The binder, a nanobody, covers a patch of Stenotrophomonas cellulose synthase where helices, strands and their connecting loops meet. Leucine, valine, alanine and methionine make up much of this surface, alongside a few polar and charged side chains. All structures and outcomes described here are computed, and none comes from an assay.

Target sequence, possibly one domain of the protein: MAAEFDQALPEEESARLMARIGQRFADAHALPPVATVEALQAAVNAVWADCEWGWAAFEERPDQLRIVHAASPLAAALGGGRWHHGFLEGAYRHWLRGAGMLAVLDVRHLATGNRDVSIFGVGRVF

Starting nanobody: QVQLVESGGGVVQPGRSLRLSCAASGFIISFADMGWYRQAPGKQRELVARIDAIDGSTNYADSVKGRFTISRDNSKNTMYLQMNSLKPEDTAVYYCAAKPMTRSGEDKWHWGQGTQVTVSS

Folding the sequences together gives this model.
Amino acid sequence: MAAEFDQALPEEESARLMARIGQRFADAHALPPVATVEALQAAVNAVWADCEWGWAAFEERPDQLRIVHAASPLAAALGGGRWHHGFLEGAYRHWLRGAGMLAVLDVRHLATGNRDVSIFGVGRVF
Amino acid sequence: QVQLVESGGGVVQPGRSLRLSCAASGFIISFADMGWYRQAPGKQRELVARIDAIDGSTNYADSVKGRFTISRDNSKNTMYLQMNSLKPEDTAVYYCAAKPMTRSGEDKWHWGQGTQVTVSS
Repeated sequence: MAAEFDQALPEEESARLMARIGQRFADAHALPPVATVEALQAAVNAVWADCEWGWAAFEERPDQLRIVHAASPLAAALGGGRWHHGFLEGAYRHWLRGAGMLAVLDVRHLATGNRDVSIFGVGRVF
Repeated sequence: QVQLVESGGGVVQPGRSLRLSCAASGFIISFADMGWYRQAPGKQRELVARIDAIDGSTNYADSVKGRFTISRDNSKNTMYLQMNSLKPEDTAVYYCAAKPMTRSGEDKWHWGQGTQVTVSS
């Protein structure tokens, strides 16, 4: 087997690539106008239900918004858990921008010990 | 389409309280920077209070610190200004302002039509 098959993309570069793919997915599945986080969650979950790619819970905290994504089969389909975080991050970023999220705000994956759940934080980039 | 509608203004005696409301549509208020500005006759519009997107950090003009409180209720997509210990110098038209990112990719300030607050005996 040629050495180039042993050269996996660095985790950070793989995440950025998958985020661009996630952005395109979200663009192709545009949400209707929403005026609340509850409505945003419902609209996002309609997309996830149609694709059978899990479900999301949006948790409003005093100083941040968190997105908890559960029961996604994407980890297996994308060859490992680390790749699907990038896809989801890109998709959520795009949808939140469509709901009015300022450009200085971002969506970032938060490390967790639970493989079945992906957690993302929404806030200002430092 | 971004819309901001202020309410809660009125005529009150000094020392009394009022709460202003700003009902927002076309964006999620916690995703935008928002604030209250005021303009008295013959004066420039000035910042009263601001609340930052997501983290909710607040900033107040010195003239209102300790008396006014900005807040938001994300479930109603509404921002508030609680105005306590009102003084005649607080008399002005109060404007709700918001800076969301629109679907067209613009992140500019949008303004409501204003609500009058008059503090007099």

Residues are numbered sequentially along each chain, without an antibody numbering scheme. Each trial makes one swap in the working design, the best nanobody so far, and is compared with it.

## Trial 1: Phe31 to Val

With Phe31 swapped to Val, predicted binding is greatly impaired. The CDR1 phenylalanine sits among target Leu40, Leu65, Leu96, Ala99, Gly100 and Met101, and shares a backbone hydrogen bond with target Leu102. The variant cannot be placed reliably on the target. Valine, short and branched close to the backbone, probably reaches too little of this hydrophobic pocket.

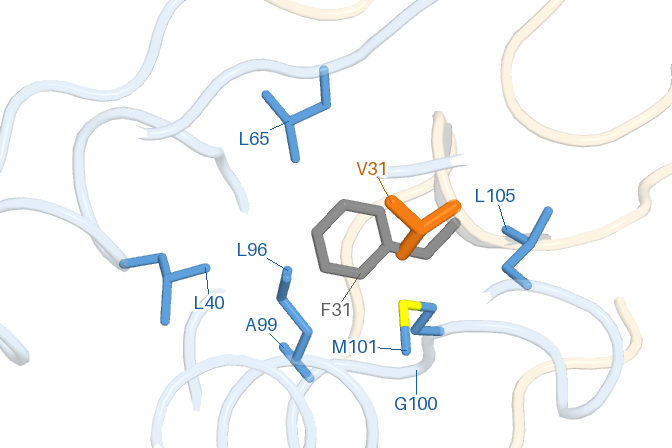
Phe31 to Val, with the old side chain gray, the new one orange and target residues, including Leu40, Leu65 and Leu96, blue. The close-ups each come from a single predicted structure, whose polar contacts are dashed; the text goes by what most predictions agree on, which may be fewer bonds.

## Trial 2: Met101 to Ile

The Met101 to Ile variant shows a loss in computed affinity. In CDR3, the binder's methionine rests against target Ala103 and forms a backbone hydrogen bond with target Gly100. No dependable complex emerges with isoleucine, whose branching may crowd that close approach of the two backbones.

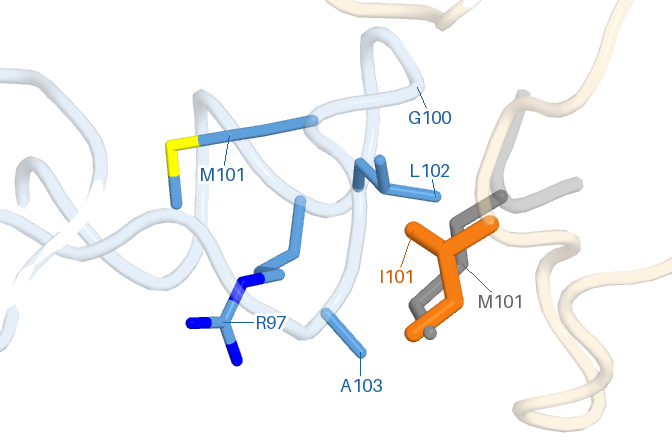
Binder Met101 to Ile, beside target Arg97, Gly100 and Ala103.

## Trial 3: Phe31 to Trp

Phe31 is swapped to Trp, and predicted affinity worsens sharply. The model no longer settles on a binding geometry. Tryptophan is also aromatic, but its double ring may be too large for the space between target Leu40, Leu65 and Leu96.

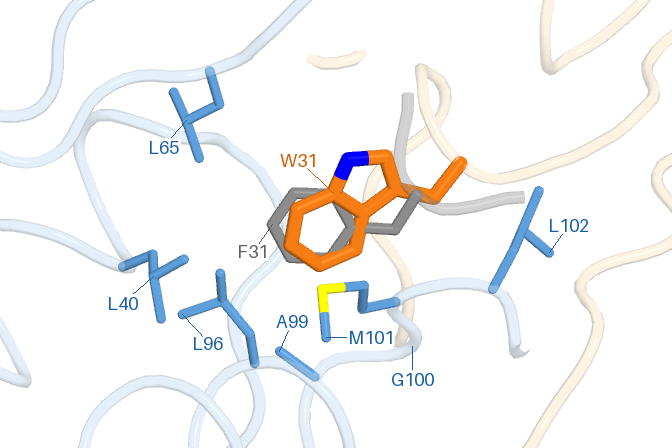
Phe31 to Trp, among target Leu40, Leu65, Leu96 and Met101.

## Trial 4: Ala53 to Ile

Modelled binding under Ala53 to Ile is severely impaired. The methyl group of this CDR2 alanine already meets target Leu105, and with isoleucine the nanobody's placement becomes uncertain. There is probably little room here for a larger group, even a hydrophobic one.

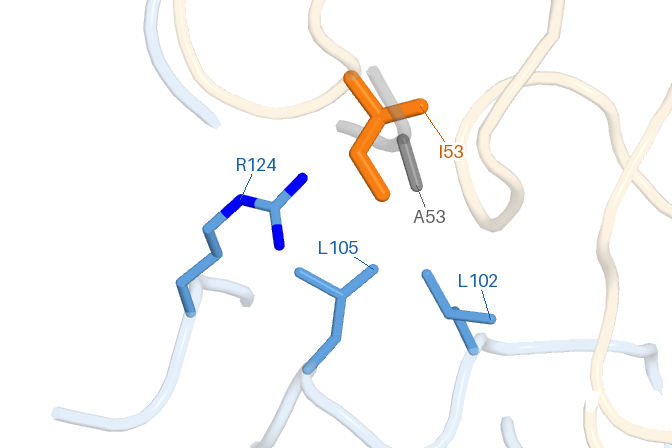
Ala53 to Ile, near target Leu102, Leu105 and Arg124.

## Trial 5: Ile28 to Tyr

The Ile28 to Tyr variant shows a large loss in predicted affinity. This CDR1 isoleucine nestles against target Ala35, Thr36, Val37, Leu40 and Ala99, with a backbone hydrogen bond to the last. Tyrosine yields no trustworthy bound structure. Its long ring and polar hydroxyl plausibly fit poorly in a compact, mostly apolar site.

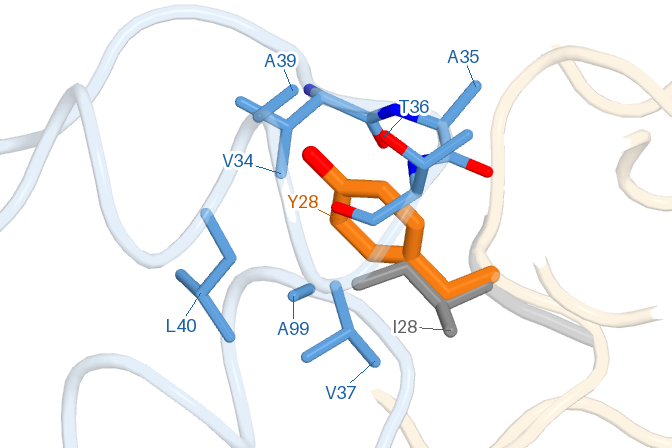
Ile28 to Tyr, laid onto the earlier design's pose beside target Ala35, Val37, Leu40 and Ala99.

## Trial 6: Asp52 to Leu

Asp52 is swapped to Leu, and computed affinity improves. The CDR2 aspartate only grazes target Arg124 despite their opposite charges, whereas leucine lies against it. The gain could come from that contact or from removing a carboxylate that is costly to shield from water. Leu52 enters the working design.

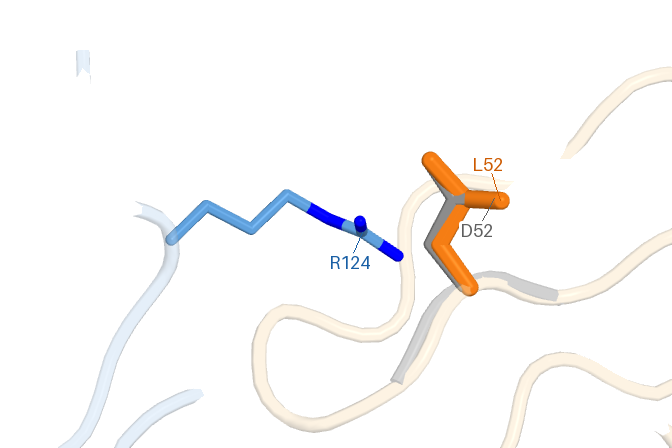
Asp52 to Leu, beside target Arg124.

## Trial 7: Ile28 to Tyr, with Leu52

When Ile28 to Tyr is made in the new working design, predicted binding is greatly impaired. Isoleucine here contacts target Ala35, Thr36, Val37 and Leu40, and the tyrosine variant again lacks a reliable placement. The change in CDR2 appears not to relax the constraint on CDR1.

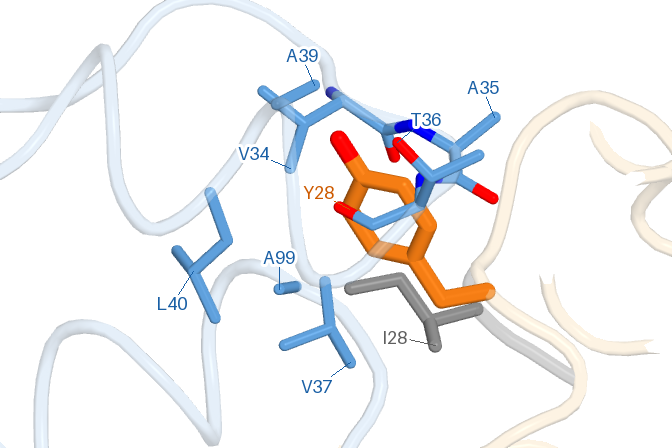
Ile28 to Tyr, superimposed on the earlier design's pose near target Ala35, Thr36, Val37 and Leu40.

## Trial 8: Leu52 to Thr

The Leu52 to Thr variant shows essentially no change in expected affinity. Threonine makes only marginal contact with target Arg124, so leucine's closer packing seems dispensable. This suggests that the earlier gain owes more to removing aspartate. The working design keeps Leu52.

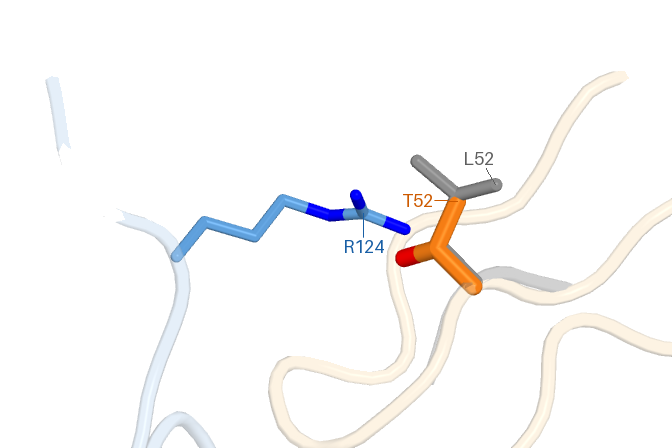
Leu52 to Thr, beside target Arg124.

## Trial 9: Asp107 to Trp

Asp107 is swapped to Trp, and modelled affinity falls steeply. The CDR3 aspartate lies against target Leu102, while the variant has no well-defined complex. A neighbouring leucine might seem to invite a hydrophobic partner, but the indole may be too bulky or may disturb the shape of CDR3.

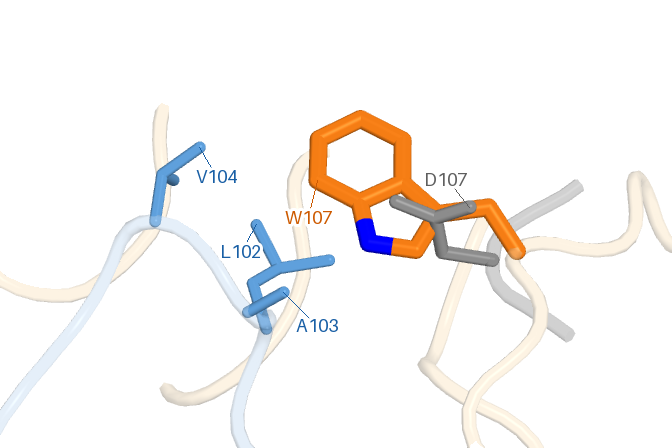
Asp107 to Trp, near target Leu102, Ala103 and Val104.

## Trial 10: Ala32 to Gly

With Ala32 swapped to Gly, predicted binding is improved. The alanine has no persistent target contact and glycine merely brushes target Leu102, so the contacts do not explain the gain. Added backbone freedom might help the flanking CDR1 residues settle. Gly32 is carried forward.

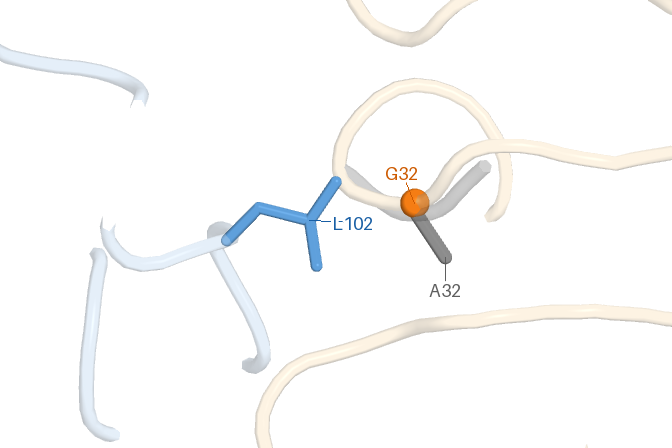
Ala32 to Gly, near target Leu102.

## Trial 11: Asp33 to Ala

The Asp33 to Ala variant shows a large loss in computed affinity. This CDR1 aspartate forms a salt bridge with target Arg124 and leans on target Leu102, whereas alanine keeps only a faint contact with the leucine. The nanobody also shifts, losing the packing of its Leu52 against Arg124 and the hydrogen bonds from its framework Asn74 and Asn77 to target Glu60 and the Ala35 backbone, respectively. The salt bridge thus appears to hold the wider interface in register.

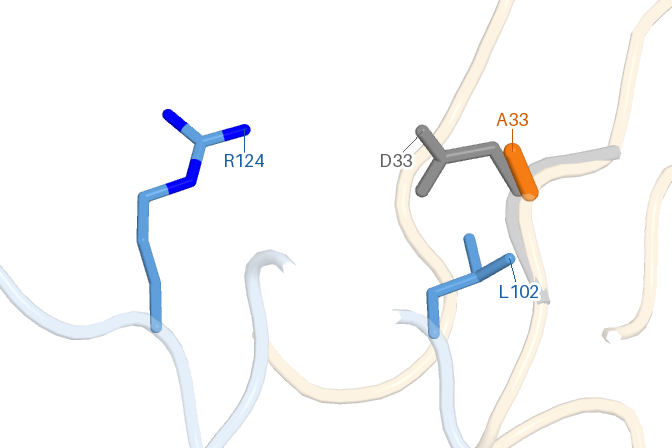
Asp33 to Ala, beside target Leu102 and Arg124.

## Trial 12: Pro100 to Tyr

Pro100 is swapped to Tyr, and predicted affinity improves. The CDR3 proline scarcely reaches target Gly100 and Leu102. Tyrosine rests on that glycine, whose lack of a side chain may leave a flat surface suited to a ring. Elsewhere, binder Ile28 regains its packing and backbone hydrogen bond with target Ala99, and binder Phe31 adds contact with target Val37, suggesting a better seated CDR1. Tyr100 joins the working design.

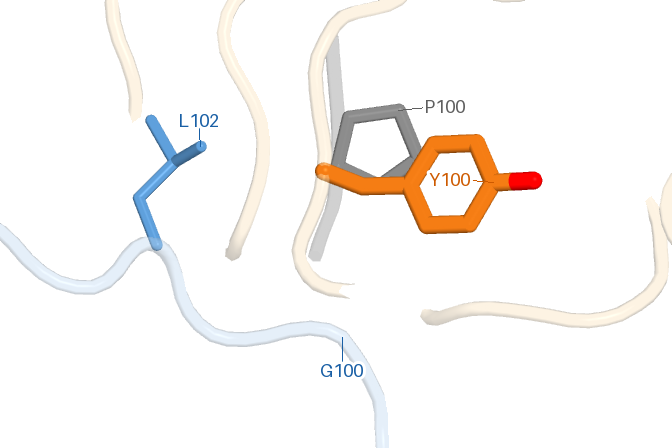
Binder Pro100 to Tyr, beside target Gly100 and Leu102.

## Trial 13: Phe27 to Arg

Modelled binding under Phe27 to Arg is severely impaired. The CDR1 phenylalanine only skims target Val34, Ala35, Ala99 and Gly100. Arginine adds a hydrogen bond to the backbone of target Gly98, but binder Ile28 loses its packing against target Ala99, and binder Phe31 parts from target Val37 and Gly100. Phe27 may therefore matter chiefly as a support for its own loop.

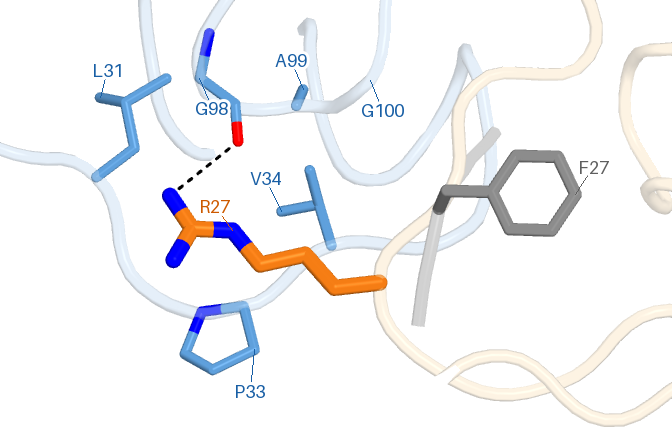
Phe27 to Arg, near target Val34, Gly98, Ala99 and Gly100.

## Trial 14: Phe31 to Leu

The Phe31 to Leu variant shows about the same predicted affinity. Leucine retains target Leu96, Ala99 and Met101 and the backbone bond to Leu102, while giving up Val37, Leu40, Leu65 and Gly100. Binder Ile54 also loses contact with target Val122. A hydrophobic side chain of intermediate size seems sufficient, although valine and tryptophan were tested in an earlier background. The working design keeps Phe31.

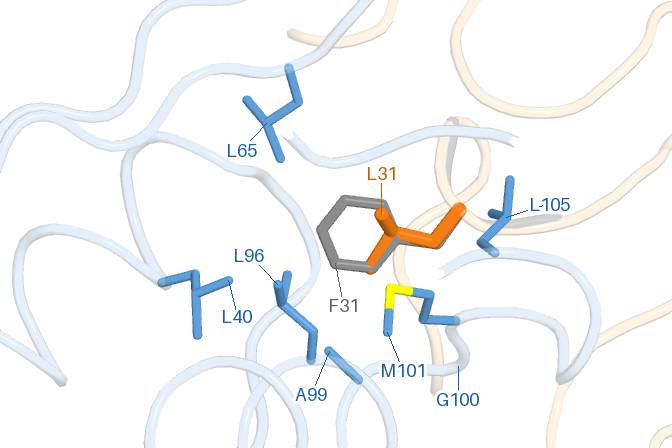
Phe31 to Leu, among target Leu40, Leu65, Leu96, Ala99 and Met101.

## Trial 15: Asp55 to Gly

Asp55 is swapped to Gly, and computed affinity is roughly maintained. Either residue at this CDR2 position makes only glancing contact with target Pro62, Asp63 and Arg124, which suggests a peripheral role. Binder Phe31 loses contact with target Val37 and Gly100, and binder Ile54 with target Leu105, at no evident cost. Asp55 stays.

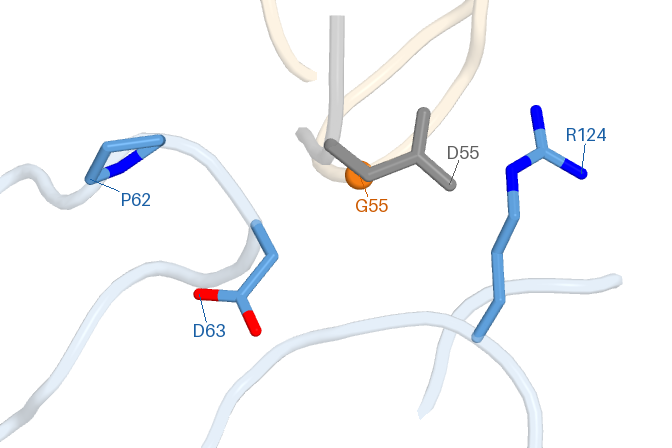
Asp55 to Gly, near target Pro62, Asp63 and Arg124.

## The resulting interface

The best design overall carries Asp52 to Leu, Ala32 to Gly and Pro100 to Tyr. It is predicted to bind far better than the start, with a confidently modelled interface.

Final nanobody: QVQLVESGGGVVQPGRSLRLSCAASGFIISFGDMGWYRQAPGKQRELVARILAIDGSTNYADSVKGRFTISRDNSKNTMYLQMNSLKPEDTAVYYCAAKYMTRSGEDKWHWGQGTQVTVSS

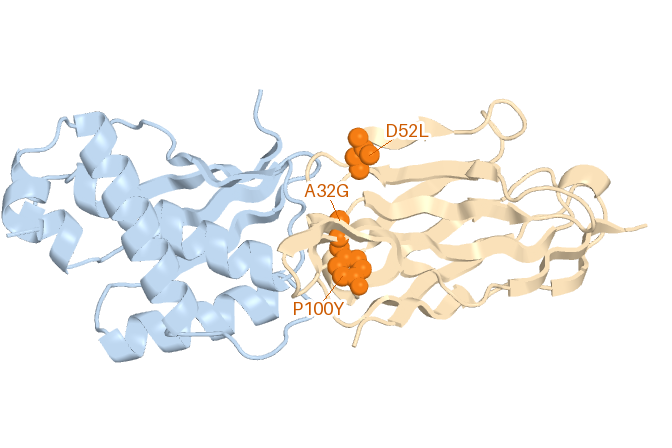
The whole final complex, with the target pale blue, the binder pale orange and the side chains that differ from the start as orange spheres.

The predictions favor a binder anchored through CDR1. Isoleucine at position 28 fits the apolar surface around target Val37 and Leu40, phenylalanine or leucine at 31 occupies the pocket by target Leu96, and aspartate at 33 pairs with target Arg124. Binder Phe27 and Gly32 are preferred despite little direct contact. In CDR2, the predictions favor an uncharged leucine or threonine at 52 and a small alanine at 53, while 55 accepts aspartate or glycine. In CDR3, they favor Tyr100, Met101 and Asp107 along the target loop from Gly100 to Ala103.

They disfavor added bulk at binder positions 28, 53 and 107, a residue as short as valine or as large as tryptophan at 31, isoleucine at 101, arginine at 27, aspartate at 52 and loss of the carboxylate at 33.